# Editing a minibinder against serine acetyltransferase

A phenylalanine ends a largely hydrophobic helical stretch of an alphaproteobacterial serine acetyltransferase, the target of this 66-residue minibinder. All structures and binding effects described here were computed, and none was measured.

Target sequence: MSLRQAVRADLARITDSRKPYAPLVKWLFTPAFKTMVLARLAAQLARRGKLGKGLARLVWRWNVASSACYISFDADIGEGLLLPHPTGIVIGDDVRIGKGVTIYQNVTLGRANAEQSSYPVIGDGVTLYAGAVIVGPVTVGDGAVVAANAVVNRDVPPGSVVGGVPAKVLARR

Starting binder: YEDEYEKYEDSPAYQAFEAYMEARYNGDSDEEIERLYRELVRELRRAGRSSGGLRAMAELYVAAQQ

Computed backbone of the complex, before any changes:
């Protein structure tokens, strides 16, 4: 997936405009778009040897400074990510995120502890509401919804709604 | 909490920037482009935002699209 393809899919989540200058306007006026462009740029640079990795860290730092989001350039993030309120989001190394995912503010995707080598896998079309914490080697199934402030430490069935600490299935959609 | 992109899309600064970019992309007269740029600068200042380097960025962006 090219940087251009991913950014175009991200843009489509926040506007229906087909104007060729829409990316520039959204970069300047829409933090959700800027945060994702910087995250994807850092990921692309990280693949370009030691110099690229150094540049990726600078872009990552820029993104942290502008959004207060810690989005690892070693995460695998599918196209069309929407961050309605890009602040306080943590996406750890090697986290995998599918297509068309929505992540609200203060969501954490990470390892359960320092000794584990595995990380969350977020399916396509998942919605993670504000303050959700998804830790450890868990899969959140396609189309699932994780309620605000939920703590997920077990697999989430596709199409389900989960909530609470620890999260439990509240509904099937 | 607020829907950031909808809030900013209604702002005078956002609308002024869209108008400026539309005029630049369409190759409108230099007089019209300059008028729209001045209005954009005014609206950005009212919103507490900087306009530094904006003209150059817009010029480069349009050139890159060709």
């Amino acid at each position: 997936m090219s940087l251009r393809q991913a950014v175009r899919a991200d843009l489509a989540r926040i506007t229906d405009s087909r104007k060729p200058y829409a990316p520039l306007v959204k970069w300047l006026f829409t933090p959700a778009f800027k945060t994702m462009v910087l995250a994807r740029l850092a990921a692309q640079l990280a693949r370009r040897g030691k110099l690229g990795k150094g540049l990726a860290r600078l872009v990552w730092r820029w993104n942290v400074a502008s959004s207060a989001c810690y989005i690892s350039f070693d995460a695998d993030i599918g196209e069309g990510l929407l961050l309605p309120h890009p602040t306080g989001i943590v996406i750890g190394d090697d986290v995998r995120i599918g297509k068309g995912v929505t992540i609200y503010q203060n969501v954490t995707l990470g390892r359960a502890n320092a000794e584990q080598s595995s990380y969350p896998v977020i399916g396509d079309g998942v919605t993670l509401y504000a303050g959700a914490v998804i830790v450890g080697p868990v899969t959140v199934g396609d189309g699932a919804v994780v309620a605000a402030n939920a703590v997920v430490n077990r697999d989430v069935p596709p199409g389900s709604v989960v909530g609470g600490v620890p999260a439990k299935v509240l509904a099937r959609r | 909490y607020e829907d950031e992109y909808e809030k900013y899309e209604d702002s005078p600064a956002y609308q002024a920037f869209e108008a400026y970019m539309e005029a630049r992309y369409n190759g409108d007269s230099d007089e019209e482009i300059e008028r729209l740029y001045r209005e954009l600068v005014r609206e950005l200042r009212r919103a507490g935002r900087s306009s530094g380097g904006l003209r150059a960025m817009a010029e480069l962006y349009v050139a890159a699209q060709q």

The site included target P20, Y21, L24, V25, L28 and F29, bordered by K19 and K26. Each variant was built on and compared with the current lead, initially the starting binder. Edited residues always belong to the binder, and their contact partners to the target.

## 1. E22→S and Y61→L

E22 (helix 2) formed a salt bridge with target K19 and hydrogen-bonded to Y21. Y61 (helix 4) lay against Y21 and L24 and hydrogen-bonded to the P20 backbone. Here the edits lowered predicted binding and were dropped. No reliable pose emerged, possibly because serine lacks glutamate's charge and leucine lacks tyrosine's hydroxyl.

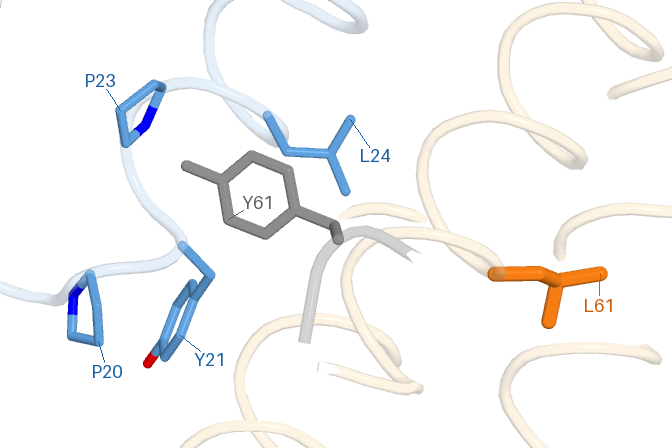
Y61→L laid onto the earlier pose near target P20, Y21 and L24, with the old side chain gray, the new orange and target residues blue. These views use one predicted model apiece and draw its polar contacts as dashes; some don't hold up in repeat predictions, and the text doesn't count them.

## 2. F17→M

F17 (helix 2) touched target L24, V25, L28 and F29. The mutant was classed as affinity-enhancing in the prediction and became the current lead. M17 kept these contacts except L24, binder Q65 reached target P20, and binder E18 left V25. Flexible methionine may have fitted this hydrophobic patch better than a rigid ring.

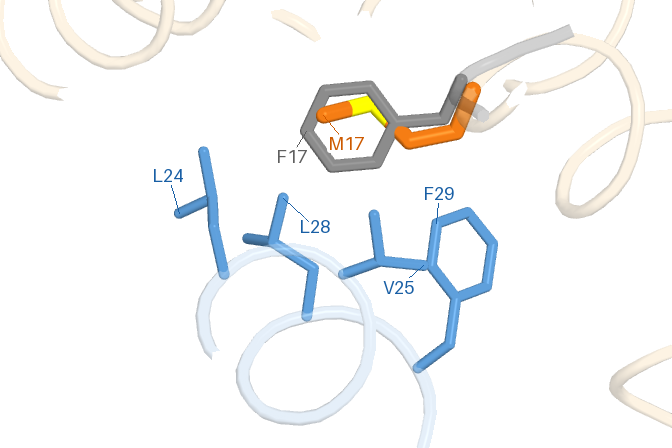
F17→M beside target L24, V25, L28 and F29.

## 3. Q65→V

Q65 (helix 4) rested on target P20 and hydrogen-bonded to its backbone. The edit appeared to have no effect on predicted binding and was not kept. Valine retained only the nonpolar contact, suggesting that the hydrogen bond was dispensable.

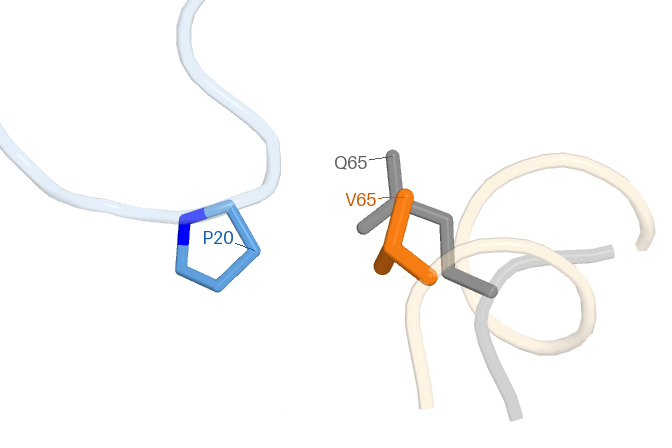
Q65→V beside target P20.

## 4. R49→F and Y61→N

Loop residue R49 hydrogen-bonded to the target L28 backbone and leaned on F29, while Y61 contacted P20, Y21 and L24. With both edits in place, predicted binding fell sharply, and they were discarded. The pose was uncertain. Phenylalanine cannot replace arginine's hydrogen bond, and asparagine lacks tyrosine's reach, so either could have been responsible.

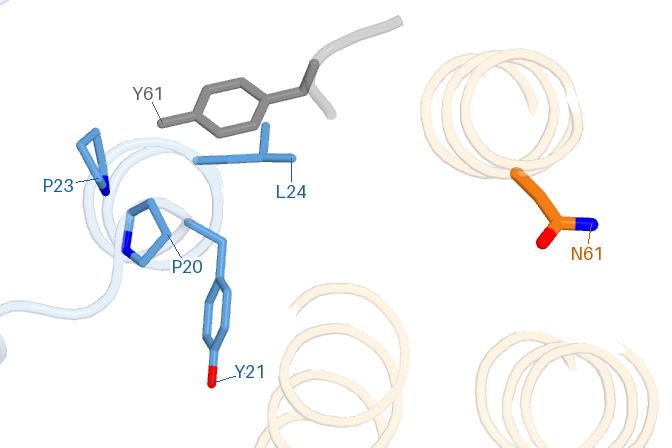
Y61→N laid onto the earlier pose near target P20, Y21 and L24.

## 5. Y25→M and M57→L

Binder Y25 (helix 2) touched target P20 and Y21, and M57 (helix 4) touched L24. Here the pair raised predicted binding and became the current lead. M25 kept only P20, L57 still met L24, and binder Q65 lost its hydrogen bond. A better hydrophobic fit was possible, but the contacts did not explain the gain.

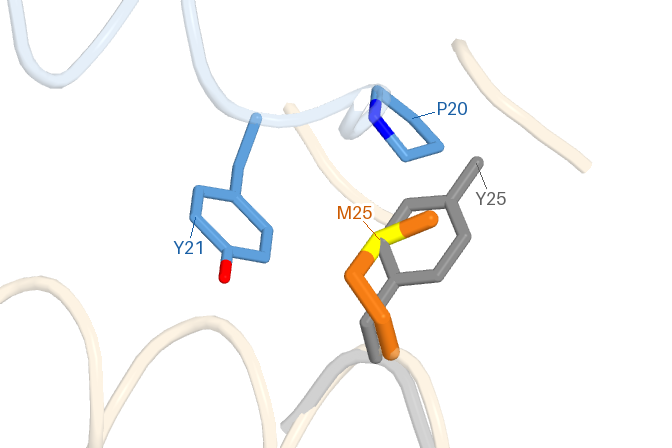
Y25→M beside target P20 and Y21.

## 6. E18→D

In the current lead, E18 (helix 2) lay against target Y21 and V25. The prediction classed this mutant as affinity-reducing, and it was dropped. D18 gained a salt bridge with K19 and hydrogen bonding to Y21 but left V25, while binder E22 lost its hydrogen bond to Y21. The shorter acid may have competed with E22 while covering less hydrophobic surface.

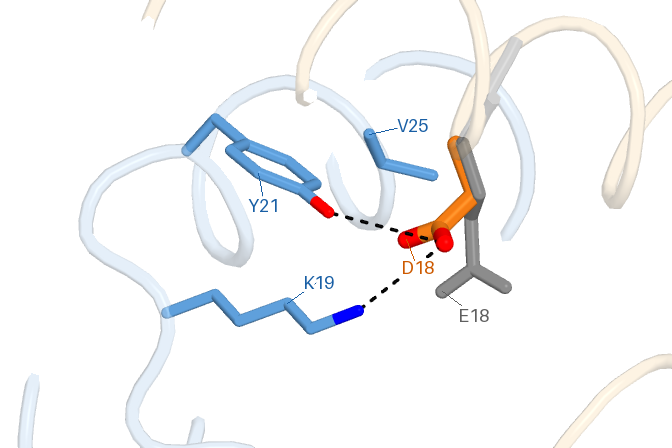
E18→D beside target K19, Y21 and V25.

## 7. M21→Q and L54→I

Binder M21 (helix 2) sat against target Y21 and L24, and L54 (helix 4) grazed L28. The edits appeared to impair predicted binding severely and were rejected. No dependable pose was obtained. A polar amide may have suited the hydrophobic surface poorly, or branched isoleucine may have disturbed helix 4.

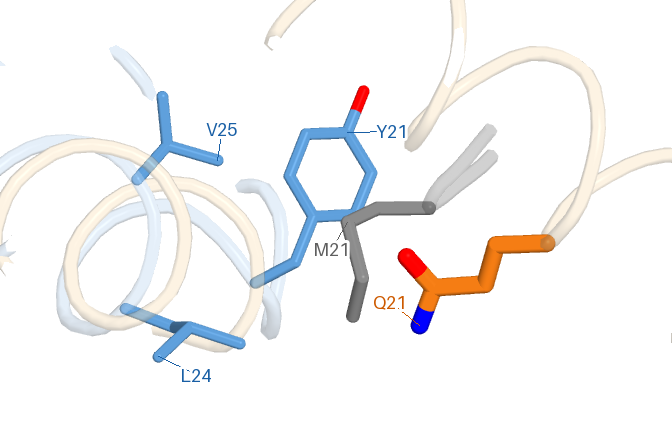
M21→Q laid onto the earlier pose near target Y21, L24 and V25.

## 8. Y1→M and Y61→M

N-terminal Y1 only brushed target Y104, whereas Y61 engaged P20, Y21 and L24. With both methionines in place, predicted binding fell steeply, the pose became uncertain, and the current lead stayed. Every replacement of Y61 had fared poorly, suggesting that its ring and hydroxyl mattered, although none was tested alone.

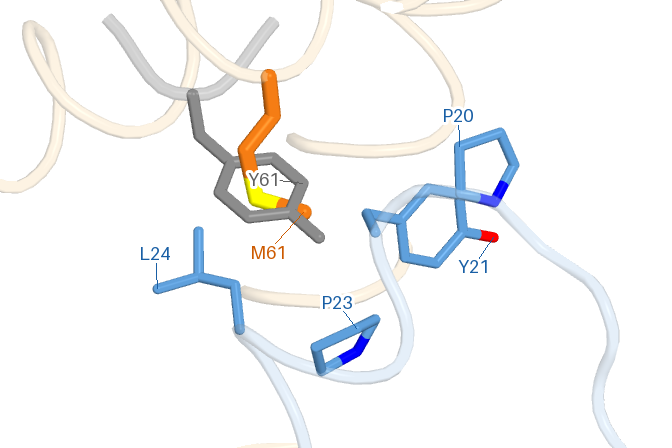
Y61→M beside target P20, Y21 and L24.

## 9. E2→P and Y14→E

E2 (helix 1) had no persistent contact in the current lead. Y14 (helix 2) touched target V25 and F29 and hydrogen-bonded to K26. Here the edits raised predicted binding and were carried forward. E14 kept the nonpolar contacts and formed a salt bridge with K26, while P2 skimmed Y104 and Y129. Binder L44 reached F29, E9 lost its bridge to K26, and M17 left V25. The new charge pairing may have helped, though neither edit was isolated.

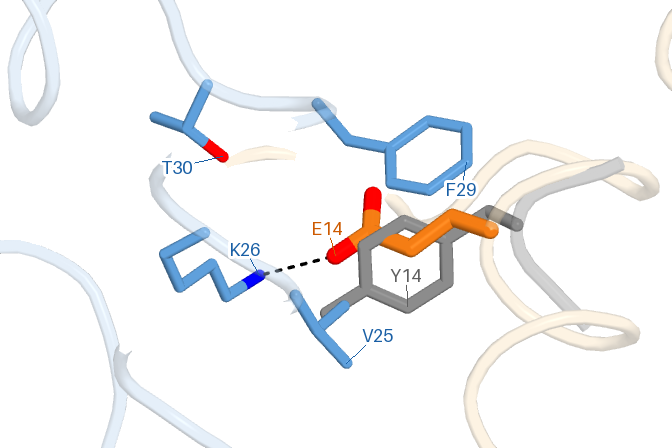
Y14→E beside target V25, K26 and F29.

## 10. D10→R and Q65→V

Loop residue D10 formed a salt bridge with target K26, and Q65 touched P20. The mutant was predicted to be affinity-enhancing and became the current lead. R10 and V65 made only glancing contact with K26 and P20, respectively, which did not explain the gain. Q65→V alone had been neutral, hinting at a role for R10, although in an earlier background.

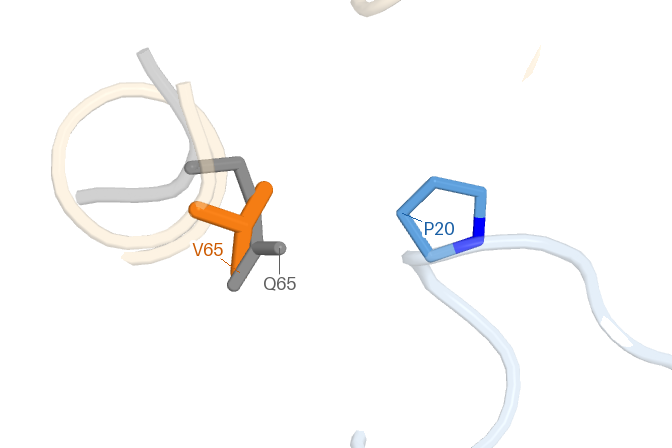
Q65→V beside target P20.

## 11. E14→Y and M17→Y

E14 paired with target K26 and touched V25 and F29, while M17 met L28 and F29. The tyrosines appeared to impair predicted binding greatly and were not kept. No trustworthy pose resulted. Y14 had been tolerated earlier, so crowding by Y17 was plausible, alongside loss of the salt bridge.

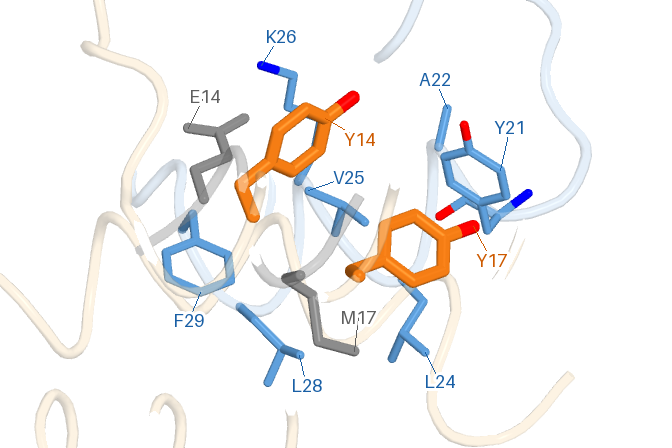
E14→Y and M17→Y laid onto the earlier pose near target V25, K26, L28 and F29.

## 12. L44→M and S51→T

L44 (helix 3) touched target F29, and loop residue S51 had no lasting contact. With these edits in place, predicted binding stayed level, and the current lead was retained. M44 still met F29 and T51 remained unengaged, consistent with conservative substitutions.

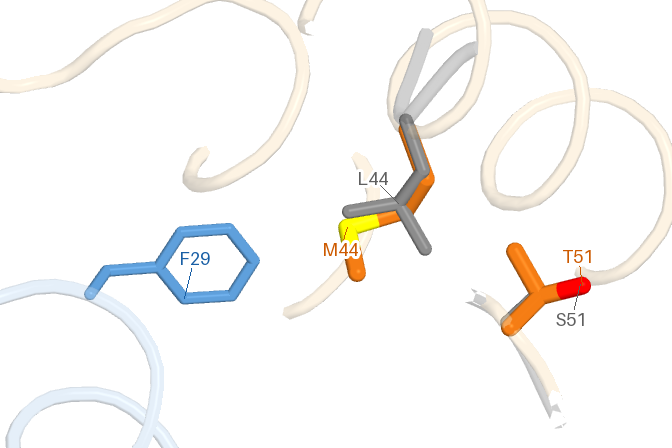
L44→M and S51→T, shown with target F29.

## 13. K7→H

K7 (helix 1) made no stable target contact. Here the edit kept predicted binding steady and was not adopted. Histidine also found no partner, which probably explained the indifference.

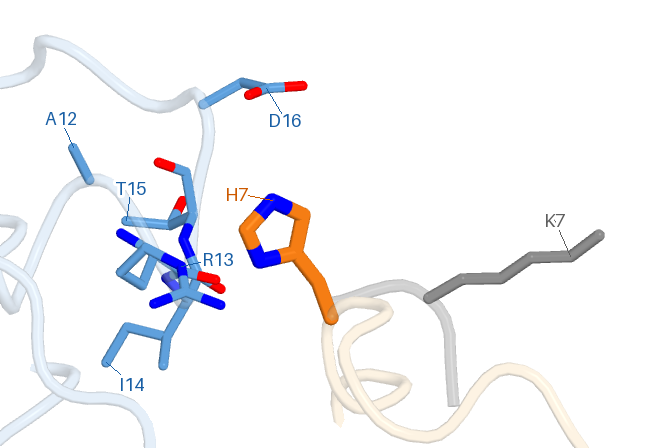
K7→H near target I14, T15 and D16, with the old binder laid onto the new pose.

## 14. D30→E and Y37→F

Neither D30 nor Y37, both in helix 3, engaged the target consistently. The predicted classification was affinity-neutral, and the edits were set aside. The similar replacements also stayed out of the interface, presumably leaving it undisturbed.

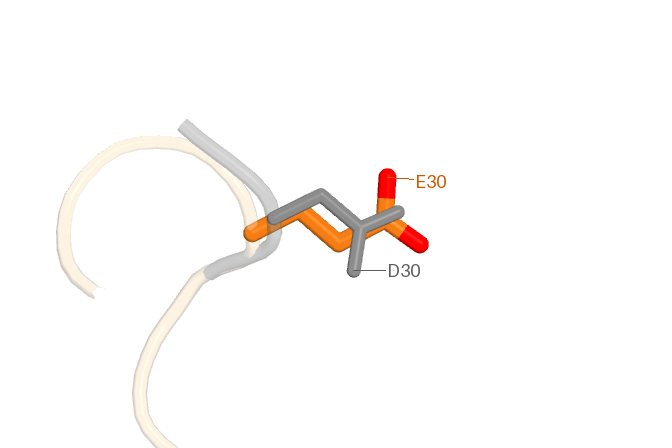
D30→E, with no target residue close enough to draw.

## 15. E14→G and E18→T

E14 contacted target V25, K26 and F29, and E18 lay on Y21 and V25. The pair appeared to weaken predicted binding drastically and was discarded. The pose could not be assigned confidently. Both edits removed long, charged side chains, and glycine and threonine may also have destabilized helix 2.

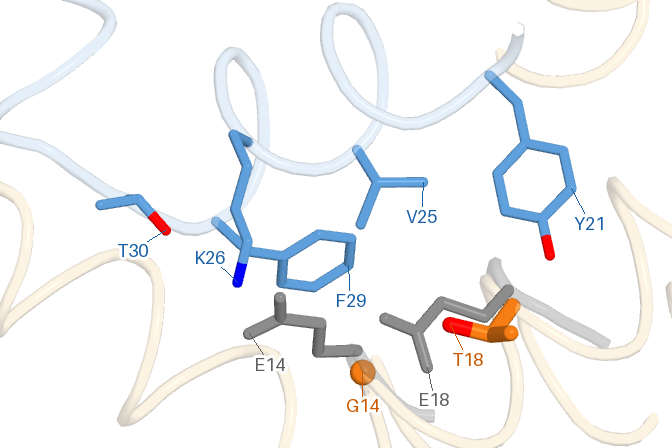
E14→G and E18→T laid onto the earlier pose near target Y21, V25, K26 and F29.

## 16. M17→V and L57→W

M17 touched target L28 and F29, and L57 touched L24. With both edits in place, predicted binding dropped sharply, and the current lead stood. V17 reached only F29, and W57 held no regular contact. Valine was perhaps too short, and tryptophan too bulky to settle against L24.

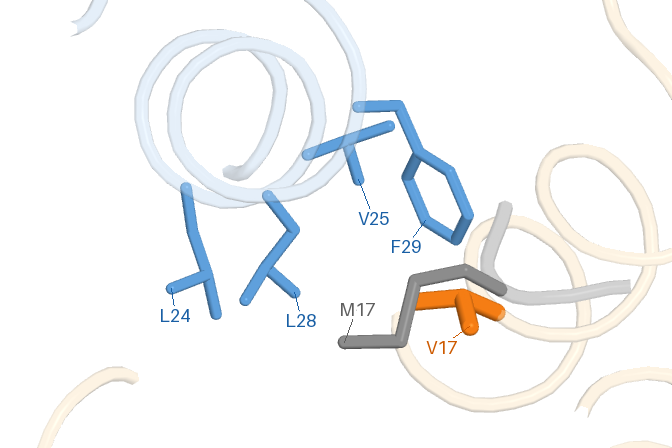
M17→V beside target L24, V25, L28 and F29.

## 17. E14→Q and R49→Y

E14 bridged to target K26 and touched V25 and F29, while R49 engaged the L28 backbone and F29. Here the edits greatly lowered predicted binding and were rejected. Q14 kept the nonpolar contacts without the salt bridge, Y49 disengaged, and binder M25 reached target Y21. Either loss could have caused the decline.

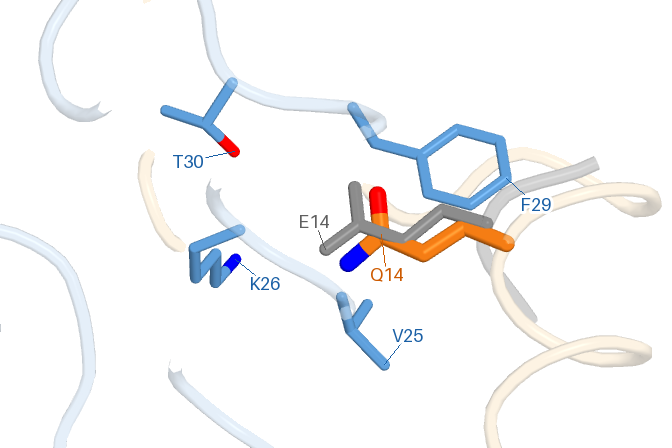
E14→Q beside target V25, K26 and F29.

## The final design and the site's preferences

Variant 10 was the best design, carrying E2→P, D10→R, Y14→E, F17→M, Y25→M, M57→L and Q65→V. Its predicted binding was far better than that of the starting binder, and its modelled interface was confident.

Final binder: YPDEYEKYERSPAEQAMEAYMEARMNGDSDEEIERLYRELVRELRRAGRSSGGLRALAELYVAAVQ

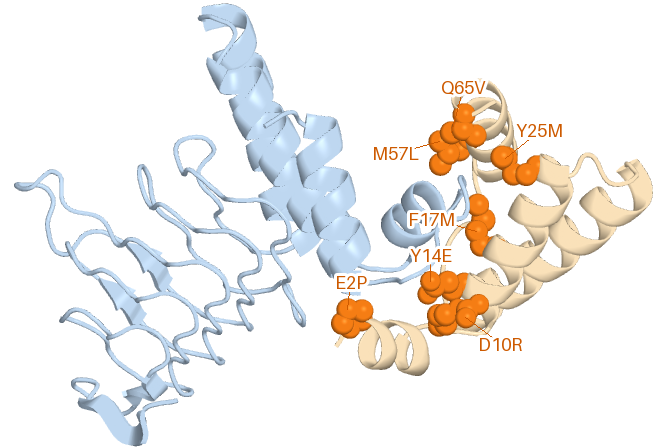
The final complex, with the target pale blue, the binder pale orange and side chains differing from the start as orange spheres.

The predictions favored flexible or moderately sized hydrophobic side chains along the target helix: binder M17 against L28 and F29, M21 against Y21 and L24, M25 against P20, and L57 against L24. Leucine or methionine served at binder position 44, beside F29. Long acids suited the borders, with binder E14 pairing with K26, E22 with K19, and E18 covering Y21 and V25. Binder Y61 and R49 combined packing with hydrogen bonds to the target backbone at P20 and L28, respectively.

The predictions argued against shortening E18 or placing an aromatic ring at 17. They also disfavored replacing Y61 or R49, removing the acids at 14 or 22, and introducing valine at 17, glutamine at 21 or tryptophan at 57, although these cautions rested on paired edits.